Exo-alpha-sialidase (Chloroflexota bacterium): nanobody substitution notes

Target, exo-alpha-sialidase from a Chloroflexota bacterium (possibly one domain of it): MRFGTTYFVTAYGTTPDGGRGYVFRSSDGGATWGYAAGIPDAALSVAFVTASRWLQVIVPGQSLETTGAGKTWHLDASDYSQAAPITPEVVFGDASTGYATVRGSIQRTEDGGAHWIMIHTPGVSQPG
Starting nanobody, numbered sequentially along the chain shown: QVKLEESGGGLVQAGRSLRLSCAASEHTSNIDYMGWFRQAPGKERESVAVILWDNGSTSYADSVKGRFTISRDNAKKTLYLQMNSLKPEDTAVYYCAANSGGKGGFDSWGQGTQVTVSS

Backbone model:
Amino acid sequence: MRFGTTYFVTAYGTTPDGGRGYVFRSSDGGATWGYAAGIPDAALSVAFVTASRWLQVIVPGQSLETTGAGKTWHLDASDYSQAAPITPEVVFGDASTGYATVRGSIQRTEDGGAHWIMIHTPGVSQPG
Amino acid sequence: QVKLEESGGGLVQAGRSLRLSCAASEHTSNIDYMGWFRQAPGKERESVAVILWDNGSTSYADSVKGRFTISRDNAKKTLYLQMNSLKPEDTAVYYCAANSGGKGGFDSWGQGTQVTVSS
């Protein structure tokens, strides 16, 4: 994920006491990389909303949020919901607009992840 | 997966209090967060309260803020929900749920305990 010359990547590893997730940051356009933060839920992808605001969407009805680039995490309420028992893939195009996908289902937020609307996609027989 | 067992439900008059407990099994390796959910008849299951296990950060549904308190006991691996000023609309089956480090999100669920609030 890129914000000007600042880049973020996630890396996941297995340790003797379970899975771990990490965020690495470059401030020089990808020339050098450093450890930025640990990830609260190693089984979930990180949605980078801005350079400092990151989310992990939890089903049902919650998000893990940082506003300090992973220094601390908080729980936020969200109306996100899905029928499938697998985790969504979540991406943001800007600070407000993002998409969550699971199987053939797409949901959109326009308020940074608090409220989500189902988008009906032609040719998909089941949402969610 | 962690095994979760709720207790403390029952019939209570409006304005009174109940405390729910949820015991997590000791063969759990890691718990990242836990929560309470509820489902009233004819309604979808909804989040009530969630707590991050490490730092104690909490989130509450608007309908329970100021009345309900989620807490944990790390030594007993037990989650609590203190429910004060109960209303008839709080009547539901209450579920304990956890992230146990396997599949992401709330991947472990209890059987539920009934809470009935009478006028």
The structures here, and every effect on binding, were computed; none was measured in a laboratory.

The first candidate carried Y33F, a substitution in CDR1, and it was predicted to bind more weakly than the starting design, which therefore stayed the current lead. In the lead, the binder's Tyr33 hydrogen-bonded to the target's Asp41 and packed against Asp41, Ile58 and Leu64. Phenylalanine keeps the aromatic ring but has no hydroxyl, so it cannot make that hydrogen bond. The loss of this polar contact probably explains the drop, although the model gave no reliable placement for Phe33 and its new contacts could not be read.

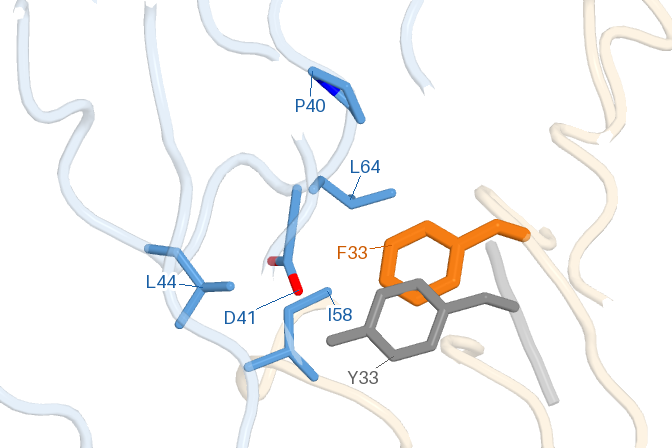
Close-up of Y33F, with the old side chain in gray, the new one in orange and target residues including Asp41, Ile58 and Leu64 in blue. In every panel, a dashed line is a polar contact in that particular model; the discussion ignores those that don't recur across predictions.

Next came Y33F + F106N, which paired the same CDR1 substitution with one in CDR3. Predicted affinity fell far below that of the current lead, still the starting design. The binder's Phe106 had packed on the target's Ile58, close to where Tyr33 also made contact. Asparagine is polar and a poor partner for an aliphatic side chain like isoleucine. Y33F alone had been less damaging than the pair, which suggests that F106N added harm of its own, but F106N was not tested by itself. The variant had no dependable pose, so this inference rests on the contacts that were there before.

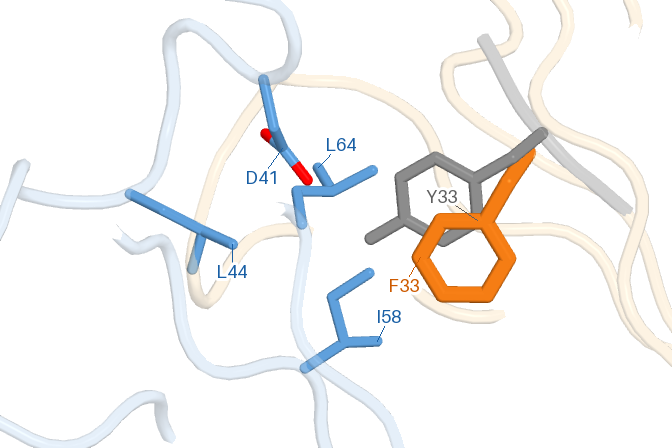
Close-up of Y33F from the paired variant, laid onto the earlier design's pose, with the target's Asp41, Leu44, Ile58 and Leu64.

The candidate I51Q + S57F changed two positions in CDR2, and it ranked much lower than the current lead in predicted binding. Neither original residue had been a major contact: the binder's Ile51 lightly touched the target's Leu75, while Ser57 brushed Trp73, His74 and Leu75. One substitution put a polar side chain where a hydrophobic one had been, and the other put a large aromatic ring where there had been a small serine. Either could have disturbed this closely packed strip, but the two were not separated. With no trustworthy pose for the variant, the contacts don't show which one mattered more.

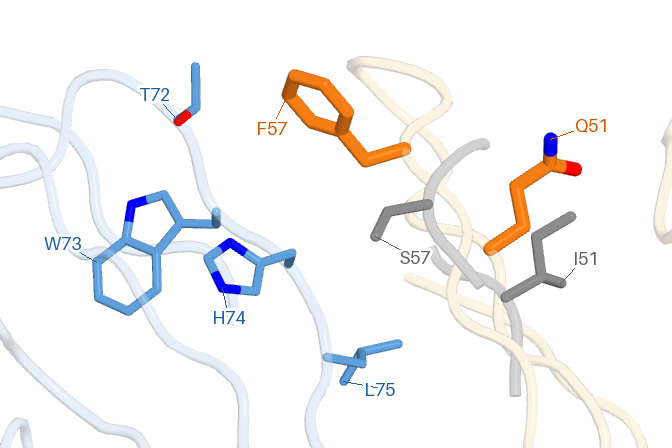
Close-up of I51Q + S57F, with the target's Trp73, His74 and Leu75 among the residues drawn.

With D32I, in CDR1, computed binding went up by a large margin, and this candidate became the current lead. Asp32 had sat at the edge of the interface, lightly touching the target's Pro40 and Asp41, and Ile32 touched the same two residues just as lightly. The list of contacts therefore hardly explains so large a gain. The likeliest reason is charge: aspartate had placed one negative group near another, the target's Asp41, and isoleucine removed it. Elsewhere, the binder's Ser59 no longer packed on the target's Leu75, a small loss that evidently did not outweigh the benefit.

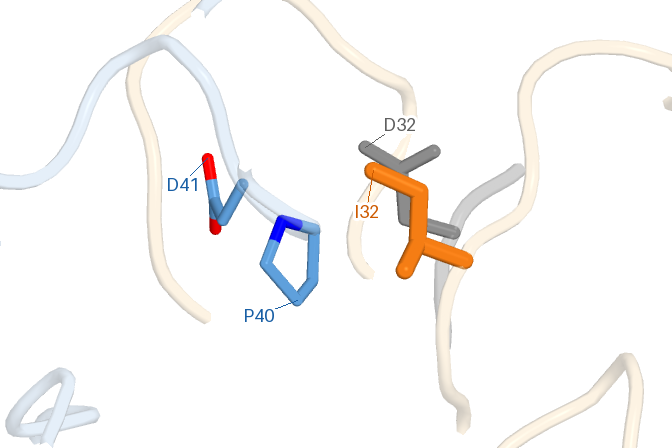
Close-up of D32I beside the target's Pro40 and Asp41.

N99Y was then tried in CDR3 on the design carrying D32I. It was predicted to bind far more weakly, and the lead was kept. The binder's Asn99 had hydrogen-bonded to the target's Asp41, the same acidic residue that Tyr33 engaged. Tyrosine is also able to hydrogen-bond, so lost polarity is not an obvious explanation. Its much larger side chain may simply have been too big for the space beside Asp41. The model could not place the variant with confidence, so that remains a guess.

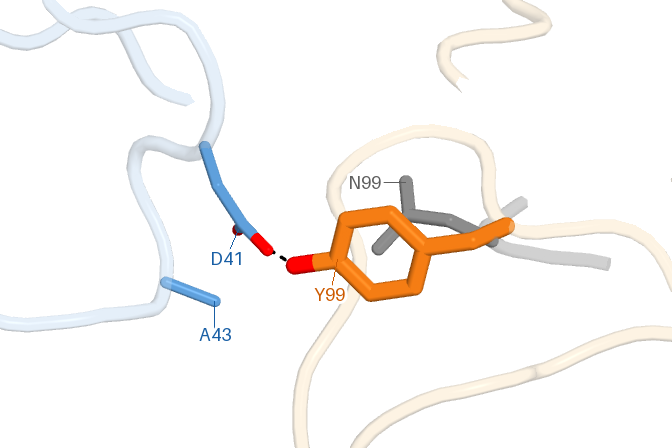
Close-up of N99Y near the target's Asp41 and Ala43.

For T58Y, in CDR2, predicted affinity was about the same as the current lead's, and the substitution was not carried forward. The binder's Thr58 had only grazed the target's Leu75, and Tyr58 did no more than that despite its larger aromatic side chain. A residue that makes so little contact before and after a change would be expected to have little influence, which fits the flat result. Added size was of no evident use here because it did not become added contact.

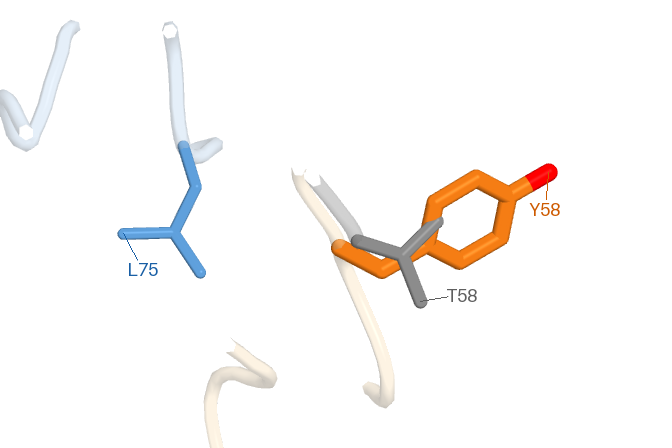
Close-up of T58Y with the target's Leu75.

L52S, another CDR2 substitution, was predicted to diminish binding, so the current lead was unchanged. Leu52 had packed on the target's Leu64 and Leu75, two hydrophobic residues lying in strands. Ser52 kept only a light touch on Leu75. The binder's neighboring Ser59 gained packing on Leu75 and Asp76, but this did not make up for the loss. Serine is small and polar, so the probable reason is that the two target leucines lost a hydrophobic partner.

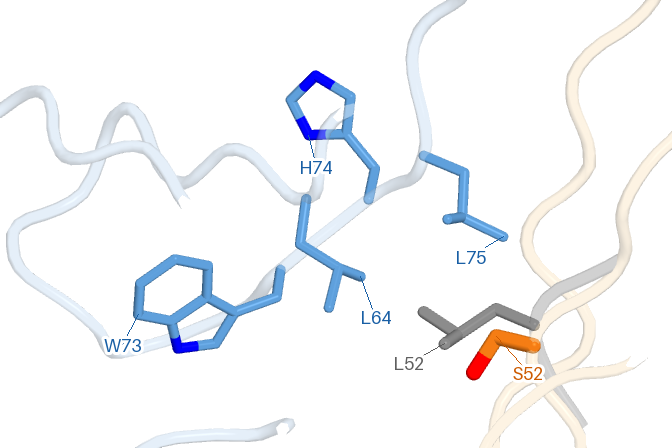
Close-up of L52S, with the target's Leu64, Trp73, His74 and Leu75.

In CDR3, G104N ranked below the current lead in predicted binding and was dropped. Gly104 had lightly touched the target's Asp41, Ala43 and Leu44. Asn104 packed on Leu44, and the binder's Ile32 gained packing on Asp41. Against these gains, the binder's Tyr33 lost its packing on Leu64, and two hydrogen bonds disappeared: Ser47 to Gln62 and Asn99 to Asp41. Asparagine brings a side chain where glycine has none, and the extra bulk may have shifted the binder enough to cost it better contacts nearby.

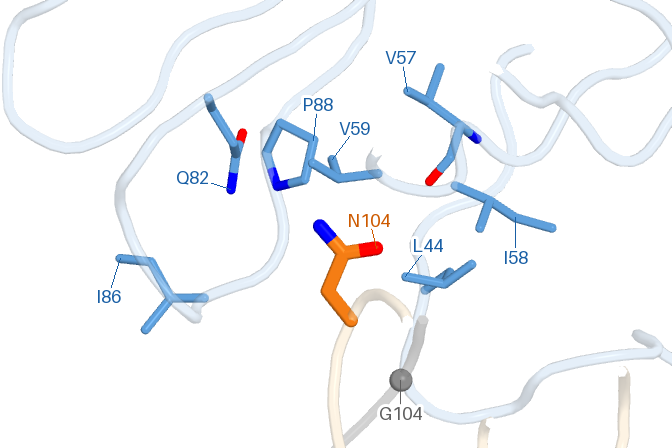
Close-up of G104N, with target residues including Leu44, Ile58 and Val59.

G101F, also in CDR3, left computed binding roughly where it was, and the current lead stayed in place. Gly101 had no steady contact with the target. Phe101 packed on Gly18, Gly19 and Arg20 of the target, and the binder's Leu52 picked up packing on Trp73. More contact did not bring a better prediction, and the contacts themselves don't say why. One possibility is that two glycines, which have no side chains, offer a large aromatic ring little to hold on to.

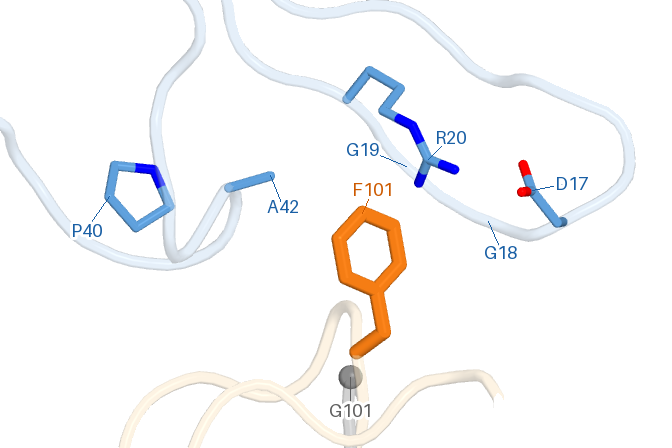
Close-up of G101F, with the target's Gly18, Gly19 and Arg20 among the residues drawn.

The candidate L52A returned to position 52 in CDR2, and it too was predicted to bind more weakly than the current lead. Where Leu52 had packed on both Leu64 and Leu75 of the target, Ala52 packed on Leu75 alone. The binder's Ile32 gained packing on Asp41, without rescuing the prediction. Alanine is nonpolar, so polarity cannot be the problem in this case; its short side chain probably left Leu64 without a partner. Taken with L52S, this points to a need for hydrophobic bulk at position 52.

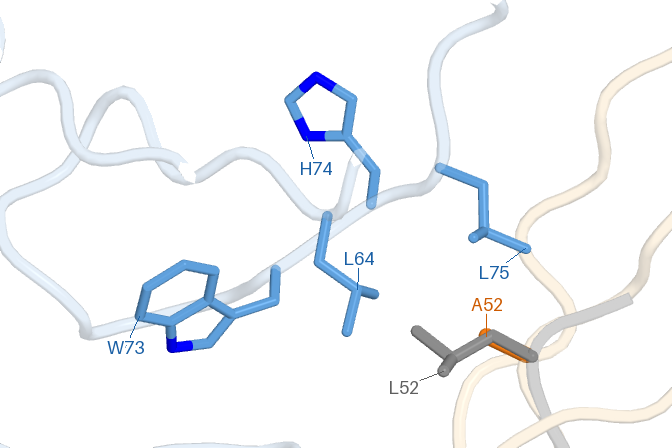
Close-up of L52A, with the target's Leu64, Trp73, His74 and Leu75.

S59L, at the far end of CDR2, was predicted to boost binding, and the design carrying D32I and S59L became the current lead. Ser59 had hydrogen-bonded to the target's Gln62. Leu59 gave up that bond but packed on Gln62, Leu75, Asp76 and Ala77. The trade was one polar contact for a broader, mostly nonpolar one, and the hydrophobic match with Leu75 and Ala77 probably accounts for the gain.

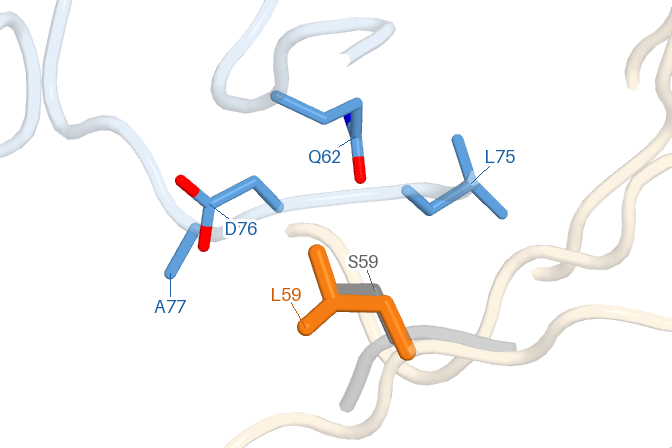
Close-up of S59L, with the target's Gln62, Leu75, Asp76 and Ala77.

N99Y was tested again, this time on the lead with S59L in place. Once more it ranked far lower in predicted binding, and the lead did not change. Here the variant's contacts could be read. Tyr99 kept the hydrogen bond to the target's Asp41 and also packed on Asp41 and Ile58. Meanwhile the binder's Tyr33 lost its own hydrogen bond to Asp41 and its packing on Leu64, bonding to Gln62 instead, and Ile32 lost its packing on Pro40. The larger side chain seems to have gained its place at the expense of its neighbors, which agrees with the earlier suspicion about size.

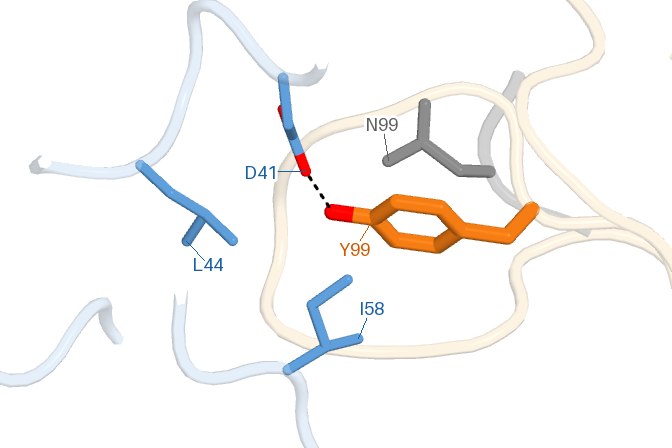
Close-up of N99Y in the design carrying S59L, with the target's Asp41, Leu44 and Ile58.

V50P, at the start of CDR2, made no real difference to predicted affinity, and the lead was retained. Val50 had packed on the target's Gln62 and Leu75, and Pro50 packed on the same pair. Both side chains are compact and nonpolar, so an unchanged set of contacts and an unchanged prediction go together naturally.

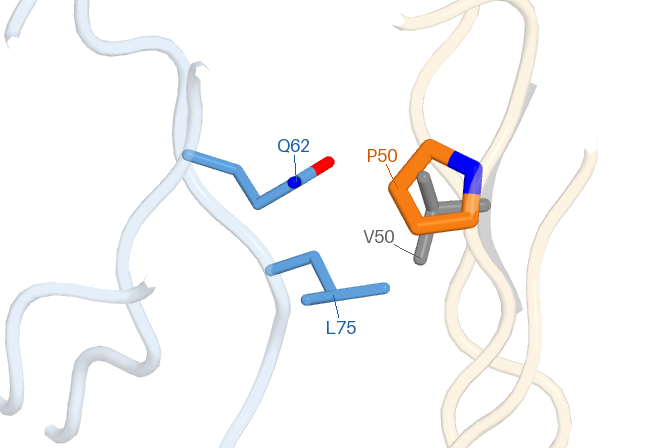
Close-up of V50P, with the target's Gln62 and Leu75.

The CDR3 substitution G105S was likewise predicted to bind about as well as the current lead, and it was not adopted. Gly105 had used its backbone to hydrogen-bond to the target's Asp41. In the variant that contact was gone, and the side chain of Ser105 hydrogen-bonded to the backbone of the target's Val59. One hydrogen bond replaced another, which may be why the result was level.

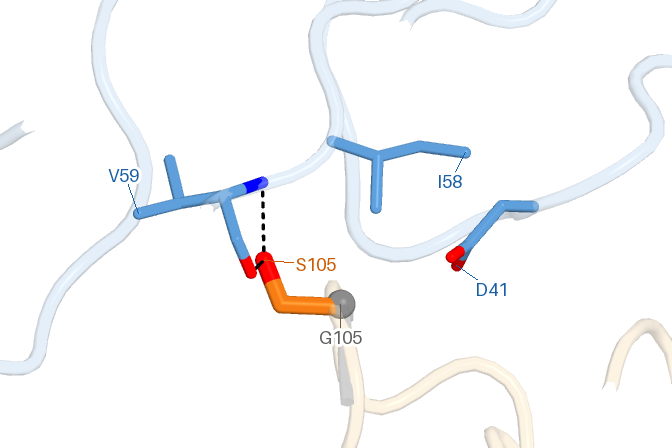
Close-up of G105S, with the target's Asp41, Ile58 and Val59.

Y33N + N55G combined a CDR1 substitution with one in CDR2, and computed binding went down sharply against the current lead. Tyr33 had hydrogen-bonded to the target's Asp41 and packed on Ile58 and Leu64, while the side chain of Asn55 had hydrogen-bonded to the backbone of Trp73. Asparagine at 33 is still polar but lacks the aromatic ring, and glycine at 55 has no side chain with which to make the old bond. Both losses could have contributed, but the pair does not show how much each one cost, and the variant's pose was too uncertain to help.

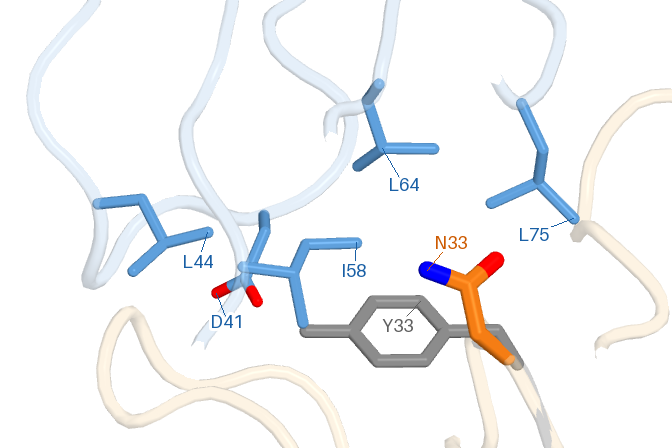
Close-up of Y33N, laid onto the earlier design's pose, with target residues including Asp41, Ile58 and Leu64.

L52R + N99L changed CDR2 and CDR3 together, and the candidate was predicted to bind far more weakly than the current lead. Leu52 had by then been packing on the target's Leu64, Trp73 and Leu75, and Asn99 had been hydrogen-bonding to Asp41. Arginine put a positive charge among mostly hydrophobic neighbors, and leucine at 99 could not make a side-chain hydrogen bond to Asp41. Each substitution plausibly removed what its position had supplied, but their effects cannot be told apart, and no confident pose was available.

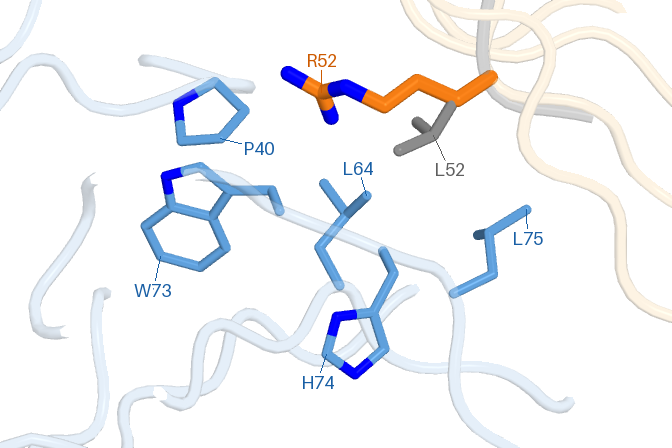
Close-up of L52R, laid onto the earlier design's pose, with target residues including Leu64, Trp73 and Leu75.

L52I + N99S changed the same two positions, and it ranked higher than the current lead in predicted binding, so it took over as the lead. Ile52 packed on the target's Leu64, His74 and Leu75, giving up Trp73 but holding both leucines. Ser99 kept the hydrogen bond to Asp41 with a smaller side chain. The binder's Leu59 lost its packing on Asp76. Position 52 thus stayed hydrophobic and position 99 stayed small and polar, which probably preserved what each was doing. The contacts don't show which substitution brought the improvement.

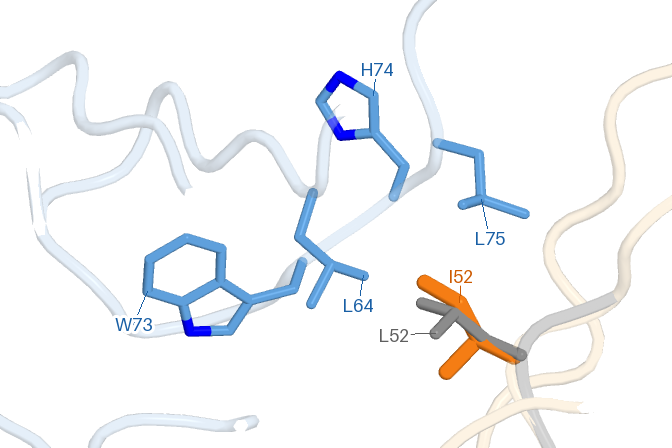
Close-up of L52I, with the target's Leu64, Trp73, His74 and Leu75.

That candidate was the best design overall, predicted to bind far more tightly than the starting nanobody, with moderate confidence in its modelled interface. It carried D32I, L52I, S59L and N99S.

Best design: QVKLEESGGGLVQAGRSLRLSCAASEHTSNIIYMGWFRQAPGKERESVAVIIWDNGSTLYADSVKGRFTISRDNAKKTLYLQMNSLKPEDTAVYYCAASSGGKGGFDSWGQGTQVTVSS

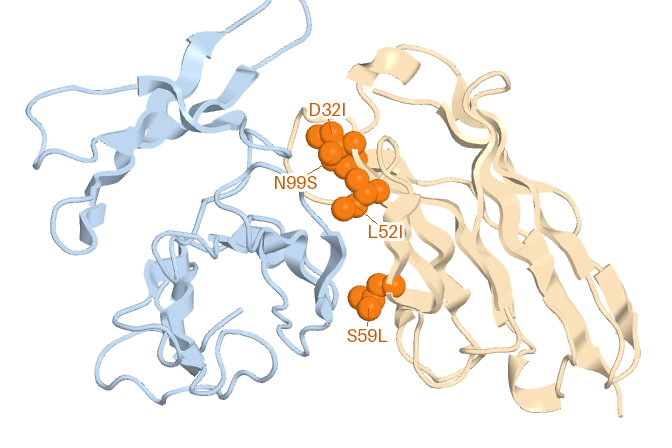
The whole final complex, with the target in pale blue, the binder in pale orange and the side chains that differ from the start shown as orange spheres.

Taken together, the predictions favored a binder that met two neighboring features of this target: the acidic Asp41 in a loop, and a largely hydrophobic strip around Leu64 and Leu75 in the strands.

Around Asp41, they favored tyrosine at position 33, where the hydroxyl reached Asp41 and the ring packed on Ile58 and Leu64. Losing the hydroxyl alone was costly. At position 99, a small polar residue worked, either asparagine or serine. Tyrosine did badly there twice, even when it kept the hydrogen bond, and leucine appeared only in a poor pair. At position 32, isoleucine was strongly preferred to aspartate, so a negative charge facing Asp41 is best avoided.

Along the strip, position 52 called for a hydrophobic side chain of some size. Leucine and isoleucine both served, alanine and serine were too small, and arginine fared badly alongside N99L. Leucine at 59 was predicted to do better than serine by covering Leu75 and its neighbors. Position 50 accepted either valine or proline. Phe106 on Ile58 and Asn55 on the backbone of Trp73 also look worth keeping, though each was changed only together with Tyr33.

Elsewhere, added bulk earned little. Larger residues at 58 and 101 left the prediction flat, and asparagine at 104 lowered it while disturbing contacts nearby. Serine at 105 was tolerated. For this target, the predictions favored protecting the polar contacts to Asp41 and filling the leucine strip with well-sized hydrophobic side chains over simply adding more contact.